A phenylalanine on a loop of the minor capsid protein from Heyndrickxia is the landmark of this binding site. In the starting model, a 118-residue nanobody surrounds it with side chains from the framework and from two of its binding loops, CDR1 and CDR3. Every structure and outcome here is computed, and none comes from measurement.

Target: MMPHTVQLQSYSGSSRYGESYADPVTITHVRVVPKSQLKTQLTFGFNAETIDFASMLFIDVSTSKQITDGAEQDLKIVPKEKDKVIFKGKEYVIQSADELLAGDKVHHYECGLNGV

Starting binder: QVQLQESGGGLVQAGGSLRLSCAASGTISYISAMGWYRQAPGKERELVAGITDRGTTNYADSVKSRFTISRDNAKNTVYLQMNSLKPEDTAVYYCAAAEFRFGEPDYWGQGTQVTVSS

The predicted pose of the binder on its target:
């Protein structure tokens, strides 16, 4: 089940005034799993003890939608390392963004998140 | 939709071995993990073993070192090699598969009986 909504801000570079990010894009129907719950929420009891991040974010290309001009649209944004994610008012940085492929197309993304 | 078909169950004496197979068929978009659960009469279903699309495995403590899960890279087929079987391993063994690495498995087989006699 993909019950969560996040905001994703694509990393656009750094300057003498700090890091730059694109405007937030709201992505609906995603899944955020905190590290403390990974053992109980990963299927088949897989252990996440060696994970160096606070949460995992799952984005499903077919189910997750992005909000563009106030309406849900098919997902076009690609989550990448250094992007900012906002969930329940907390900010995270994407530490890793794995693409899981079905044939030559991305089926879903698995993203490791750390707090800022 | 994905269909899972188990095979290889049966009756075996304690100390013996069995190999279970599970083949996935149908319209398969992605399977992040496959594995086995078991349920003995009057008990809750419990995890036995799982394997991810990347080959990472997990086992219940009660079967570690005796059971080995593997996956055939030619098809979405998973195997469970069960050695040194004990009467307490008697159960219906269910194959399961998950589209994502989180949550409960999305697909379940109908089960295959394994009976271990003393």

Numbering is sequential along each chain and follows no antibody scheme. All edits are to the binder. Each design is made from and compared with the parent, the best design so far, and its edits are discarded unless stated otherwise.

Problem: Binder Ser29, in CDR1, grazes target Ala102 and His107. Is a gain, a loss or no change predicted from S29I?

Solution: Essentially no change. Isoleucine only brushes target Ala102, probably burying too little surface to matter, and the starting binder remains the parent.

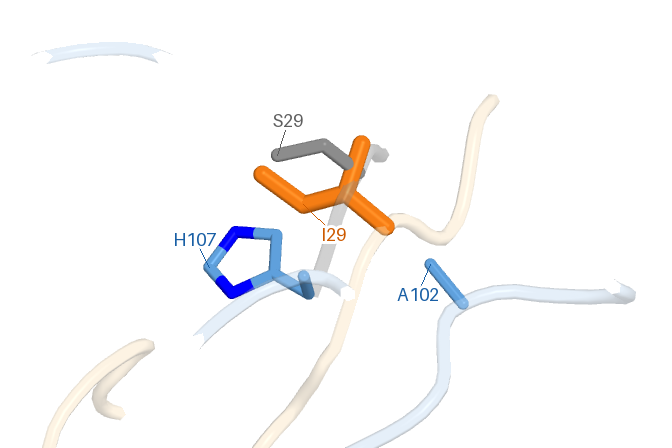
S29I is shown near target Ala102 and His107, with the old side chain gray, the new one orange and target residues blue. Only one of the repeated predictions is pictured each time, with dashes for its possible hydrogen bonds; some don't hold up in repeat predictions, and the text doesn't count them.

Problem: Binder Gly35, in CDR1, lightly touches target Phe44. What would you expect from G35L?

Solution: Expect weaker binding, likely. The model finds no reliable pose, perhaps because leucine takes up space that the target's ring needs.

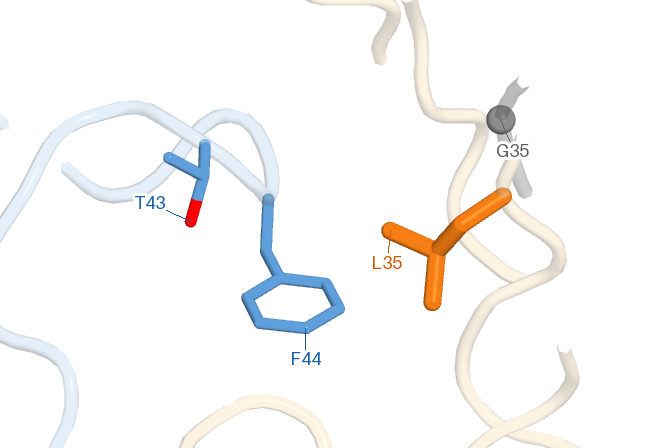
G35L is shown with target Thr43 and Phe44.

Problem: Binder Tyr30, in CDR1, rests on target Leu100, Leu101, His107 and His108. Binder Arg101, in CDR3, forms a salt bridge with target Glu110 and a backbone hydrogen bond with target Thr43. How do Y30V and R101L together affect the predicted favorability of binding?

Solution: It goes up greatly, and both edits enter the parent. Valine keeps the tyrosine's partners. Leucine gives up the salt bridge, keeps the backbone bond and lies against target Phe46, Met56 and Phe58. Binder Ser32 gains hydrogen bonds to target His108 and Glu110, while binder Glu99 lets go of target His107. Covering a hydrophobic patch with leucine plausibly helps, but neither edit can be credited alone.

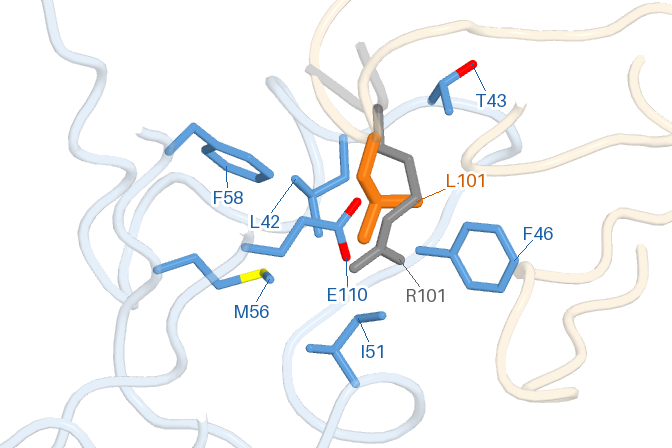
R101L is shown with target Thr43, Phe46, Met56, Phe58 and Glu110.

Problem: Binder Ser32, in CDR1, now hydrogen-bonds to target His108 and Glu110. Gain, loss or no change from S32G?

Solution: A large predicted loss. Glycine merely skims target Leu100 and has no hydroxyl to make either bond, which probably explains the cost.

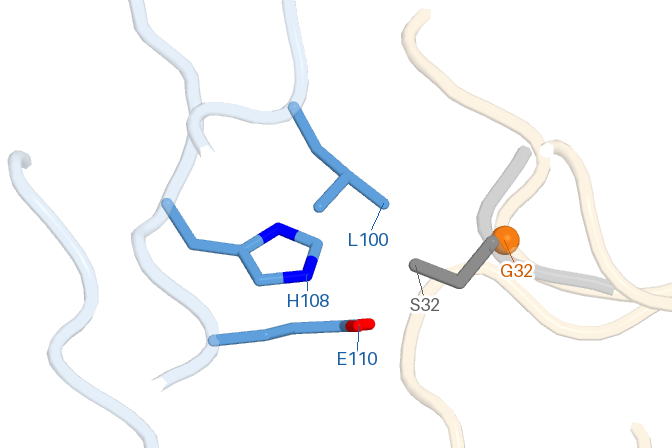
S32G is shown with target Leu100, His108 and Glu110.

Problem: What would you expect if S32Y replaced that same serine, the partner of target His108 and Glu110?

Solution: Expect much weaker binding. No dependable pose emerges. Tyrosine has a hydroxyl, but its ring likely holds the group too far out and crowds the site.

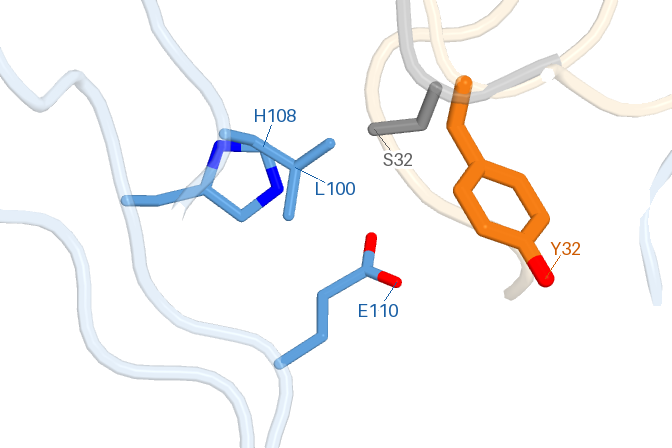
S32Y is shown with target Leu100, His108 and Glu110.

Problem: Binder Gly50, in CDR2, grazes target Phe44 and Phe46, and binder Ala97, in CDR3, grazes the first of these. How do G50Y and A97W affect the computed favorability of binding?

Solution: It drops steeply, and the binder cannot be placed with confidence. Crowding around target Phe44 is a reasonable guess, though either new ring could be responsible.

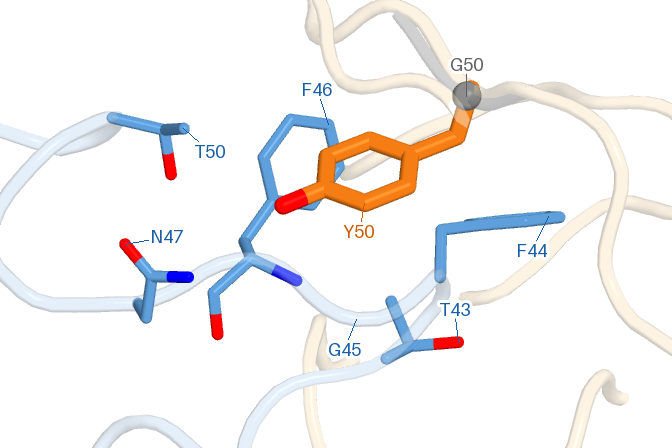
G50Y is shown near target Phe44 and Phe46, with the variant laid onto the parent's pose.

Problem: Gain, loss or no change from G50Y alone, at the glycine beside target Phe44 and Phe46?

Solution: A large predicted loss, again without a trustworthy pose. Tyrosine is enough to do the damage, probably through its bulk. The effect of A97W alone stays unknown.

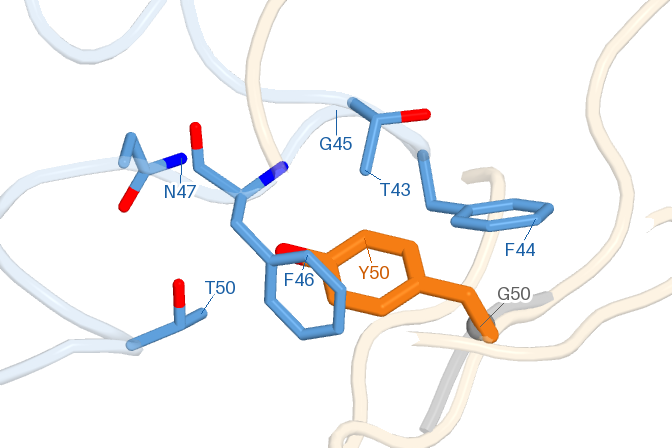
G50Y is laid onto the parent's pose beside target Phe44, Gly45 and Phe46.

Problem: Binder Ala33, in CDR1, sits against target Phe44. What would you expect from A33D?

Solution: Expect far weaker binding. The model settles on no clear pose. Burying a carboxylate against a nonpolar ring would strip away its water with little in return, a likely cause.

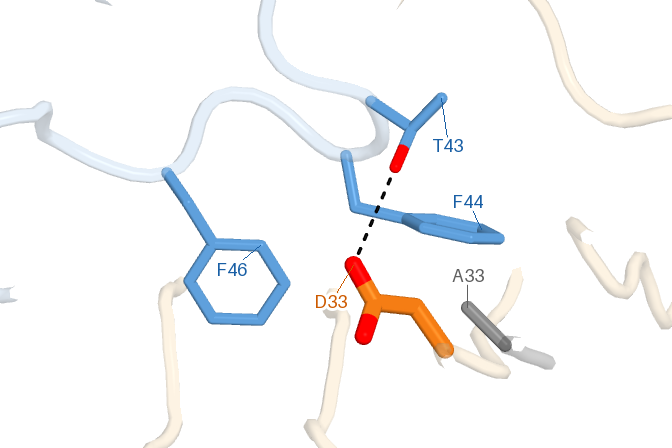
A33D is shown with target Thr43, Phe44 and Phe46.

Problem: Binder Phe102, in CDR3, contacts target Met2, Arg31 and Phe58. How does F102D affect the predicted favorability of binding?

Solution: It falls sharply, and the pose becomes uncertain. Aspartate could in principle pair with the arginine, but that apparently cannot replace the ring's packing.

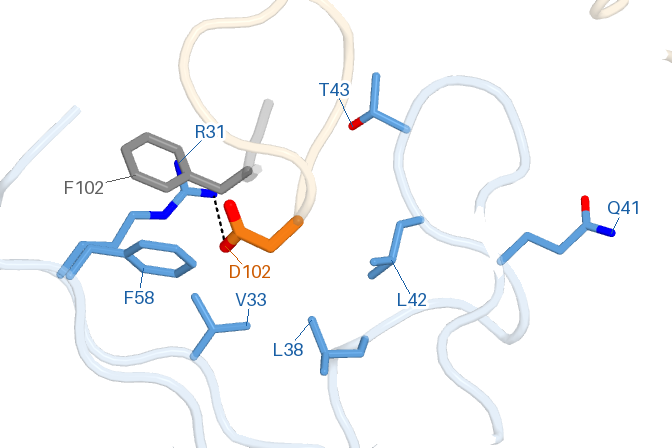
F102D is shown with target Arg31, Gln41, Leu42 and Phe58.

Problem: Binder Ile28, in CDR1, leans on target Ala102. Binder Asn58, in CDR2, hydrogen-bonds to the backbone of target Phe44 and Gly45 and contacts target Phe46 and Thr50. Gain, loss or no change from I28L with N58L?

Solution: A predicted loss. Binder Leu28 scarcely reaches the alanine, and binder Leu58 keeps all four neighbors without the hydrogen bonds. Either the looser packing or the missing bonds could account for it.

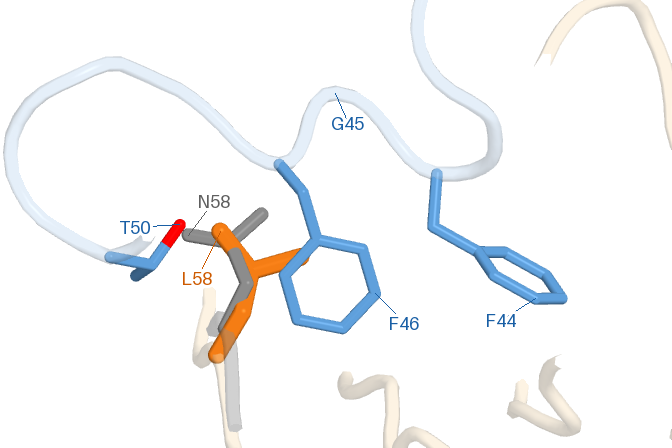
N58L is shown with target Phe44, Gly45, Phe46 and Thr50.

Problem: In the current parent, binder Ser29 just reaches target Leu101. What would you expect from S29F?

Solution: Expect stronger binding, probably, and this design becomes the parent. The ring only brushes target Leu101, Ala102 and Gly103. Binder Ser32 gains packing against target Leu100 but loses its bond to target His108, and binder Arg54 loses its salt bridge with target Asp98. These contacts do not readily explain the gain.

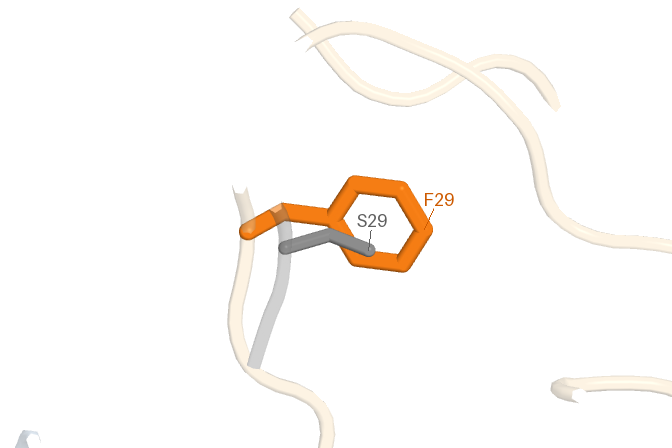
S29F is shown with no target residue close enough to be drawn.

Problem: Binder Gly103, in CDR3, makes a backbone-to-backbone hydrogen bond with target Gln41. How does G103L affect the modelled favorability of binding?

Solution: It goes down a long way. Leucine meets target Met1 and bonds through its backbone to target Thr43, but the original bond is gone. Glycine may allow a loop shape that a side chain disturbs.

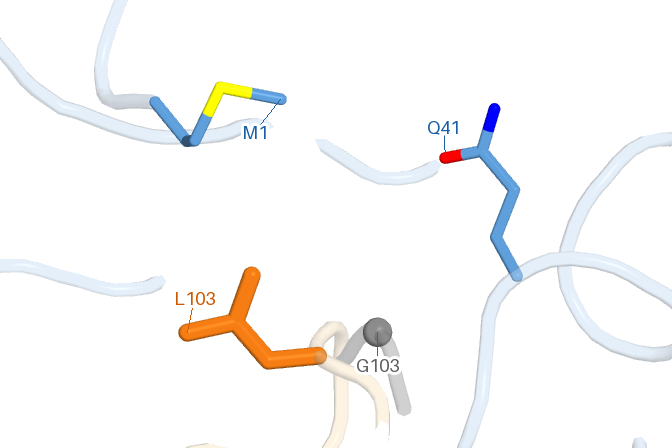
G103L is shown with target Met1 and Gln41.

Problem: Binder Glu104, in CDR3, makes only glancing contact with target Thr43. Gain, loss or no change from E104L?

Solution: A predicted loss. Leucine touches the threonine just as lightly, and binder Ala98 gains packing against it, so the contacts offer no clear reason. A position this peripheral may simply suit a polar residue.

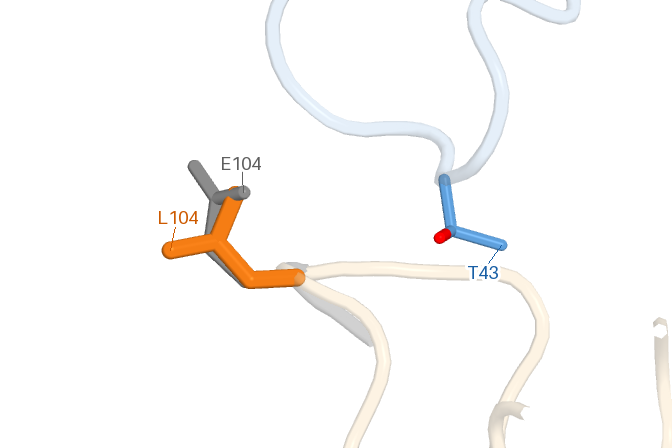
E104L is shown with target Thr43.

Problem: Binder Val30 rests on target Leu100, Leu101 and His107, and binder Phe102 on target Met2, Arg31 and Phe58. What would you expect from V30Y with F102W?

Solution: Expect much weaker binding. No convincing pose is found. Both edits add bulk and may spoil the fit, although the starting binder accommodates this tyrosine, and their effects cannot be separated.

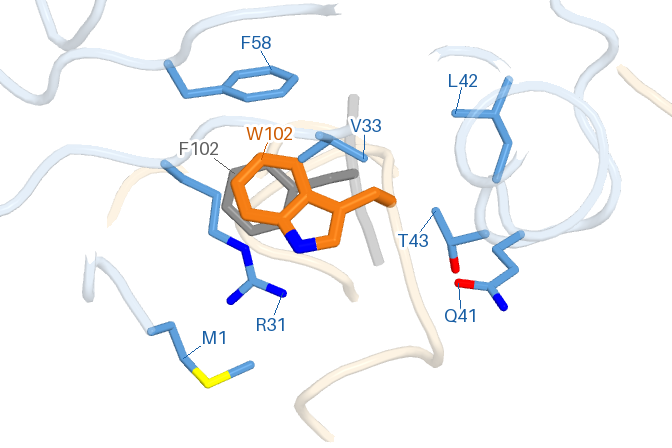
F102W is shown with target Met1, Arg31 and Phe58.

Problem: Binder Leu101 covers target Phe46, Met56 and Phe58, and its backbone bonds to target Thr43 and Glu110. Binder Phe102 meets target Met2, Arg31 and Phe58. How do L101F and F102Y affect the predicted favorability of binding?

Solution: It drops greatly. Binder Phe101 picks up target Leu42 but loses target Met56 and the bond to target Thr43, while binder Tyr102 loses target Met2. The larger pair seems to fit less well, with neither edit singled out.

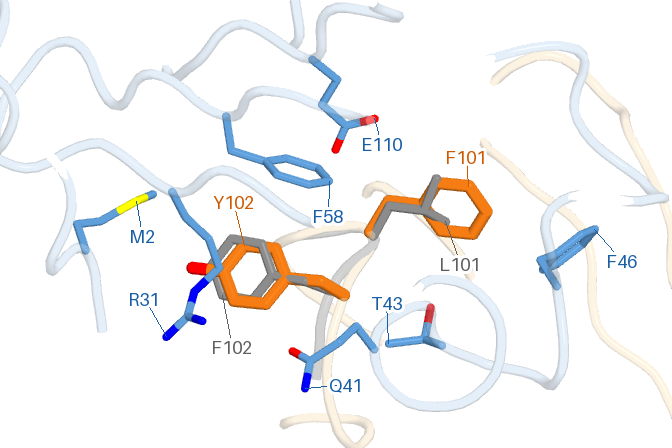
L101F and F102Y are shown with target Met2, Arg31, Thr43, Phe46 and Phe58.

Problem: Binder Gly50 still lightly touches target Phe44 and Phe46. Gain, loss or no change from G50R?

Solution: A large predicted loss, with no reliable pose. Arginine and tyrosine differ in chemistry yet fare alike here, which points to lack of room.

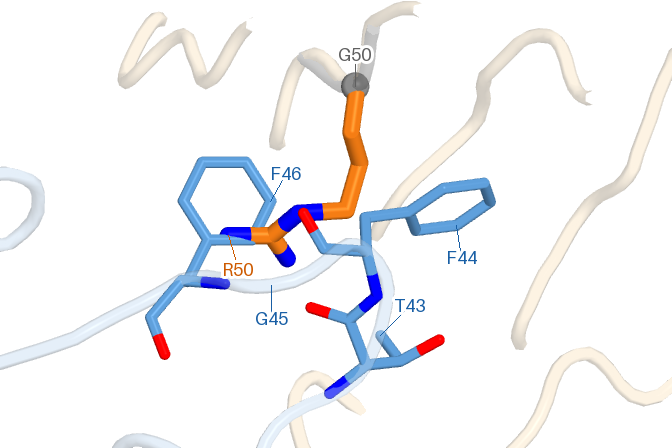
G50R is laid onto the parent's pose beside target Phe44 and Phe46.

Problem: Binder Ala33 lies against target Phe44. What would you expect from A33V?

Solution: Expect stronger binding, probably, and the edit joins the parent. Valine keeps the ring contact. Binder Arg54 regains its salt bridge with target Asp98 and bonds to the backbone of target Ala97, while binder Leu101 reaches target Leu42. A little more nonpolar bulk likely suits the ring in a way that aspartate's charge does not.

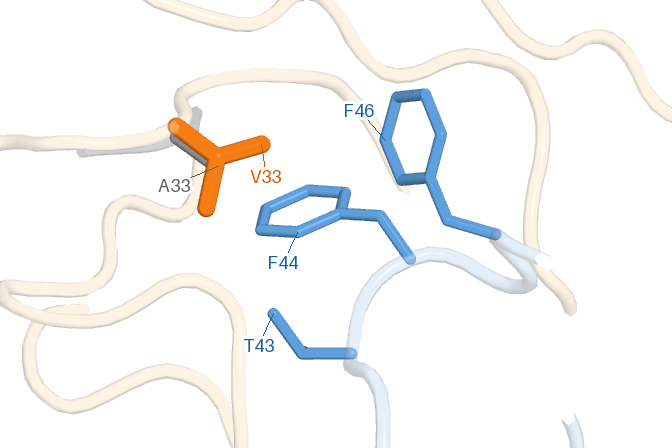
A33V is shown with target Thr43, Phe44 and Phe46.

Problem: Binder Leu101 now nestles among target Leu42, Phe46, Met56 and Phe58, while binder Phe102 contacts target Met2, Arg31 and Phe58. How do L101Y and F102K affect the computed favorability of binding?

Solution: It falls steeply, and the binder shifts position. Tyrosine retains only target Phe58, lysine sits near the like-charged target Arg31, and binder Val30 leaves target Leu100 and Leu101. Poor fit and repulsion may both contribute.

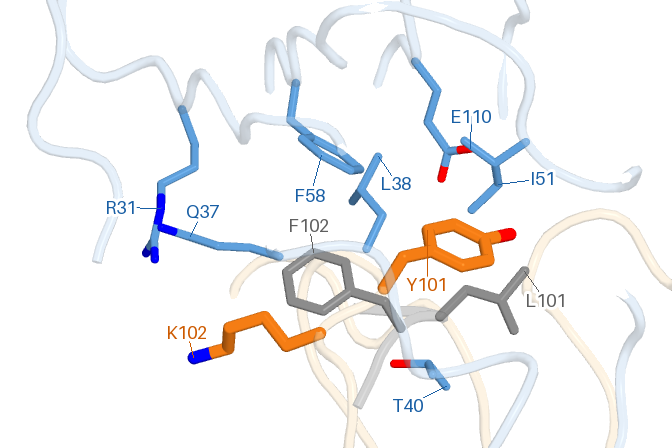
L101Y and F102K are shown near target Arg31, Phe58 and Glu110, with the parent laid onto the variant's pose.

Problem: Binder Asn58 hydrogen-bonds to the backbone of target Phe44 and Gly45, and binder Gly103 to that of target Gln41. Gain, loss or no change from N58Y with G103S?

Solution: A large predicted loss. Tyrosine lies against target Gly45 and Phe46, and the serine's backbone bonds to target Thr43. Both positions lose their original hydrogen bonds, a plausible cause, though the share of each is unknown.

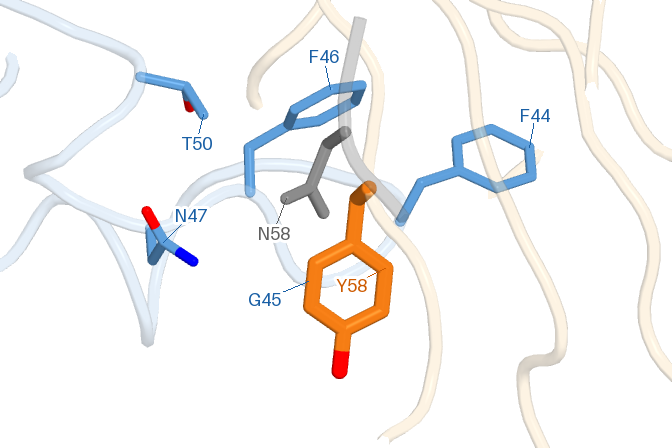
N58Y is shown with target Phe44, Gly45, Phe46 and Thr50.

The best design overall carries S29F, Y30V, A33V and R101L. Its interface is modelled with confidence, and it is predicted to bind far better than the starting binder.

Final binder: QVQLQESGGGLVQAGGSLRLSCAASGTIFVISVMGWYRQAPGKERELVAGITDRGTTNYADSVKSRFTISRDNAKNTVYLQMNSLKPEDTAVYYCAAAEFLFGEPDYWGQGTQVTVSS

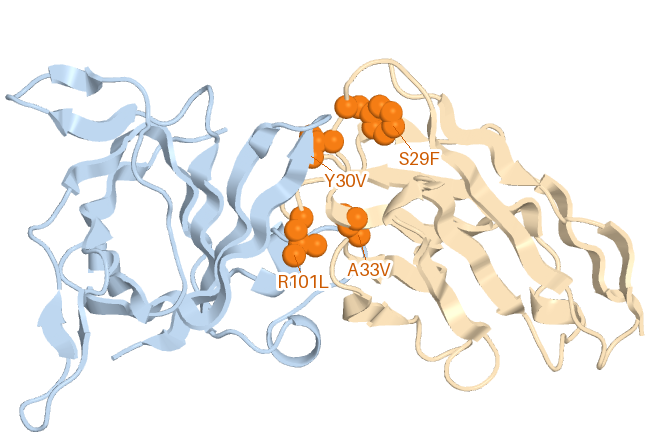
The final complex is shown with the target pale blue, the binder pale orange and the side chains that differ from the start as orange spheres.

The predictions favor a binder that encloses target Phe44 in a snug, largely nonpolar pocket, built here from binder Val33, Tyr37, Leu47, Ala96 and Pro105, with glycines at binder positions 35 and 50 apparently leaving room. In CDR3, they favor leucine at 101 against target Leu42, Phe46, Met56 and Phe58, and phenylalanine at 102 against target Met2, Arg31 and Phe58. In CDR1, the best design places valine at 30 on target Leu100, Leu101 and His107, and phenylalanine at 29 helps for reasons that remain unclear.

The favored polar contacts come from small residues: binder Ser32 bonds to target Glu110, binder Asn58 to the backbone of target Phe44 and Gly45, and binder Gly103 to the backbone of target Gln41. Binder Arg54 adds a salt bridge with target Asp98. The predictions argue against bulk at binder positions 32, 35, 50 and 103, against charge at 33 or 102, against leucine at 104, and against giving up these hydrogen bonds for extra packing.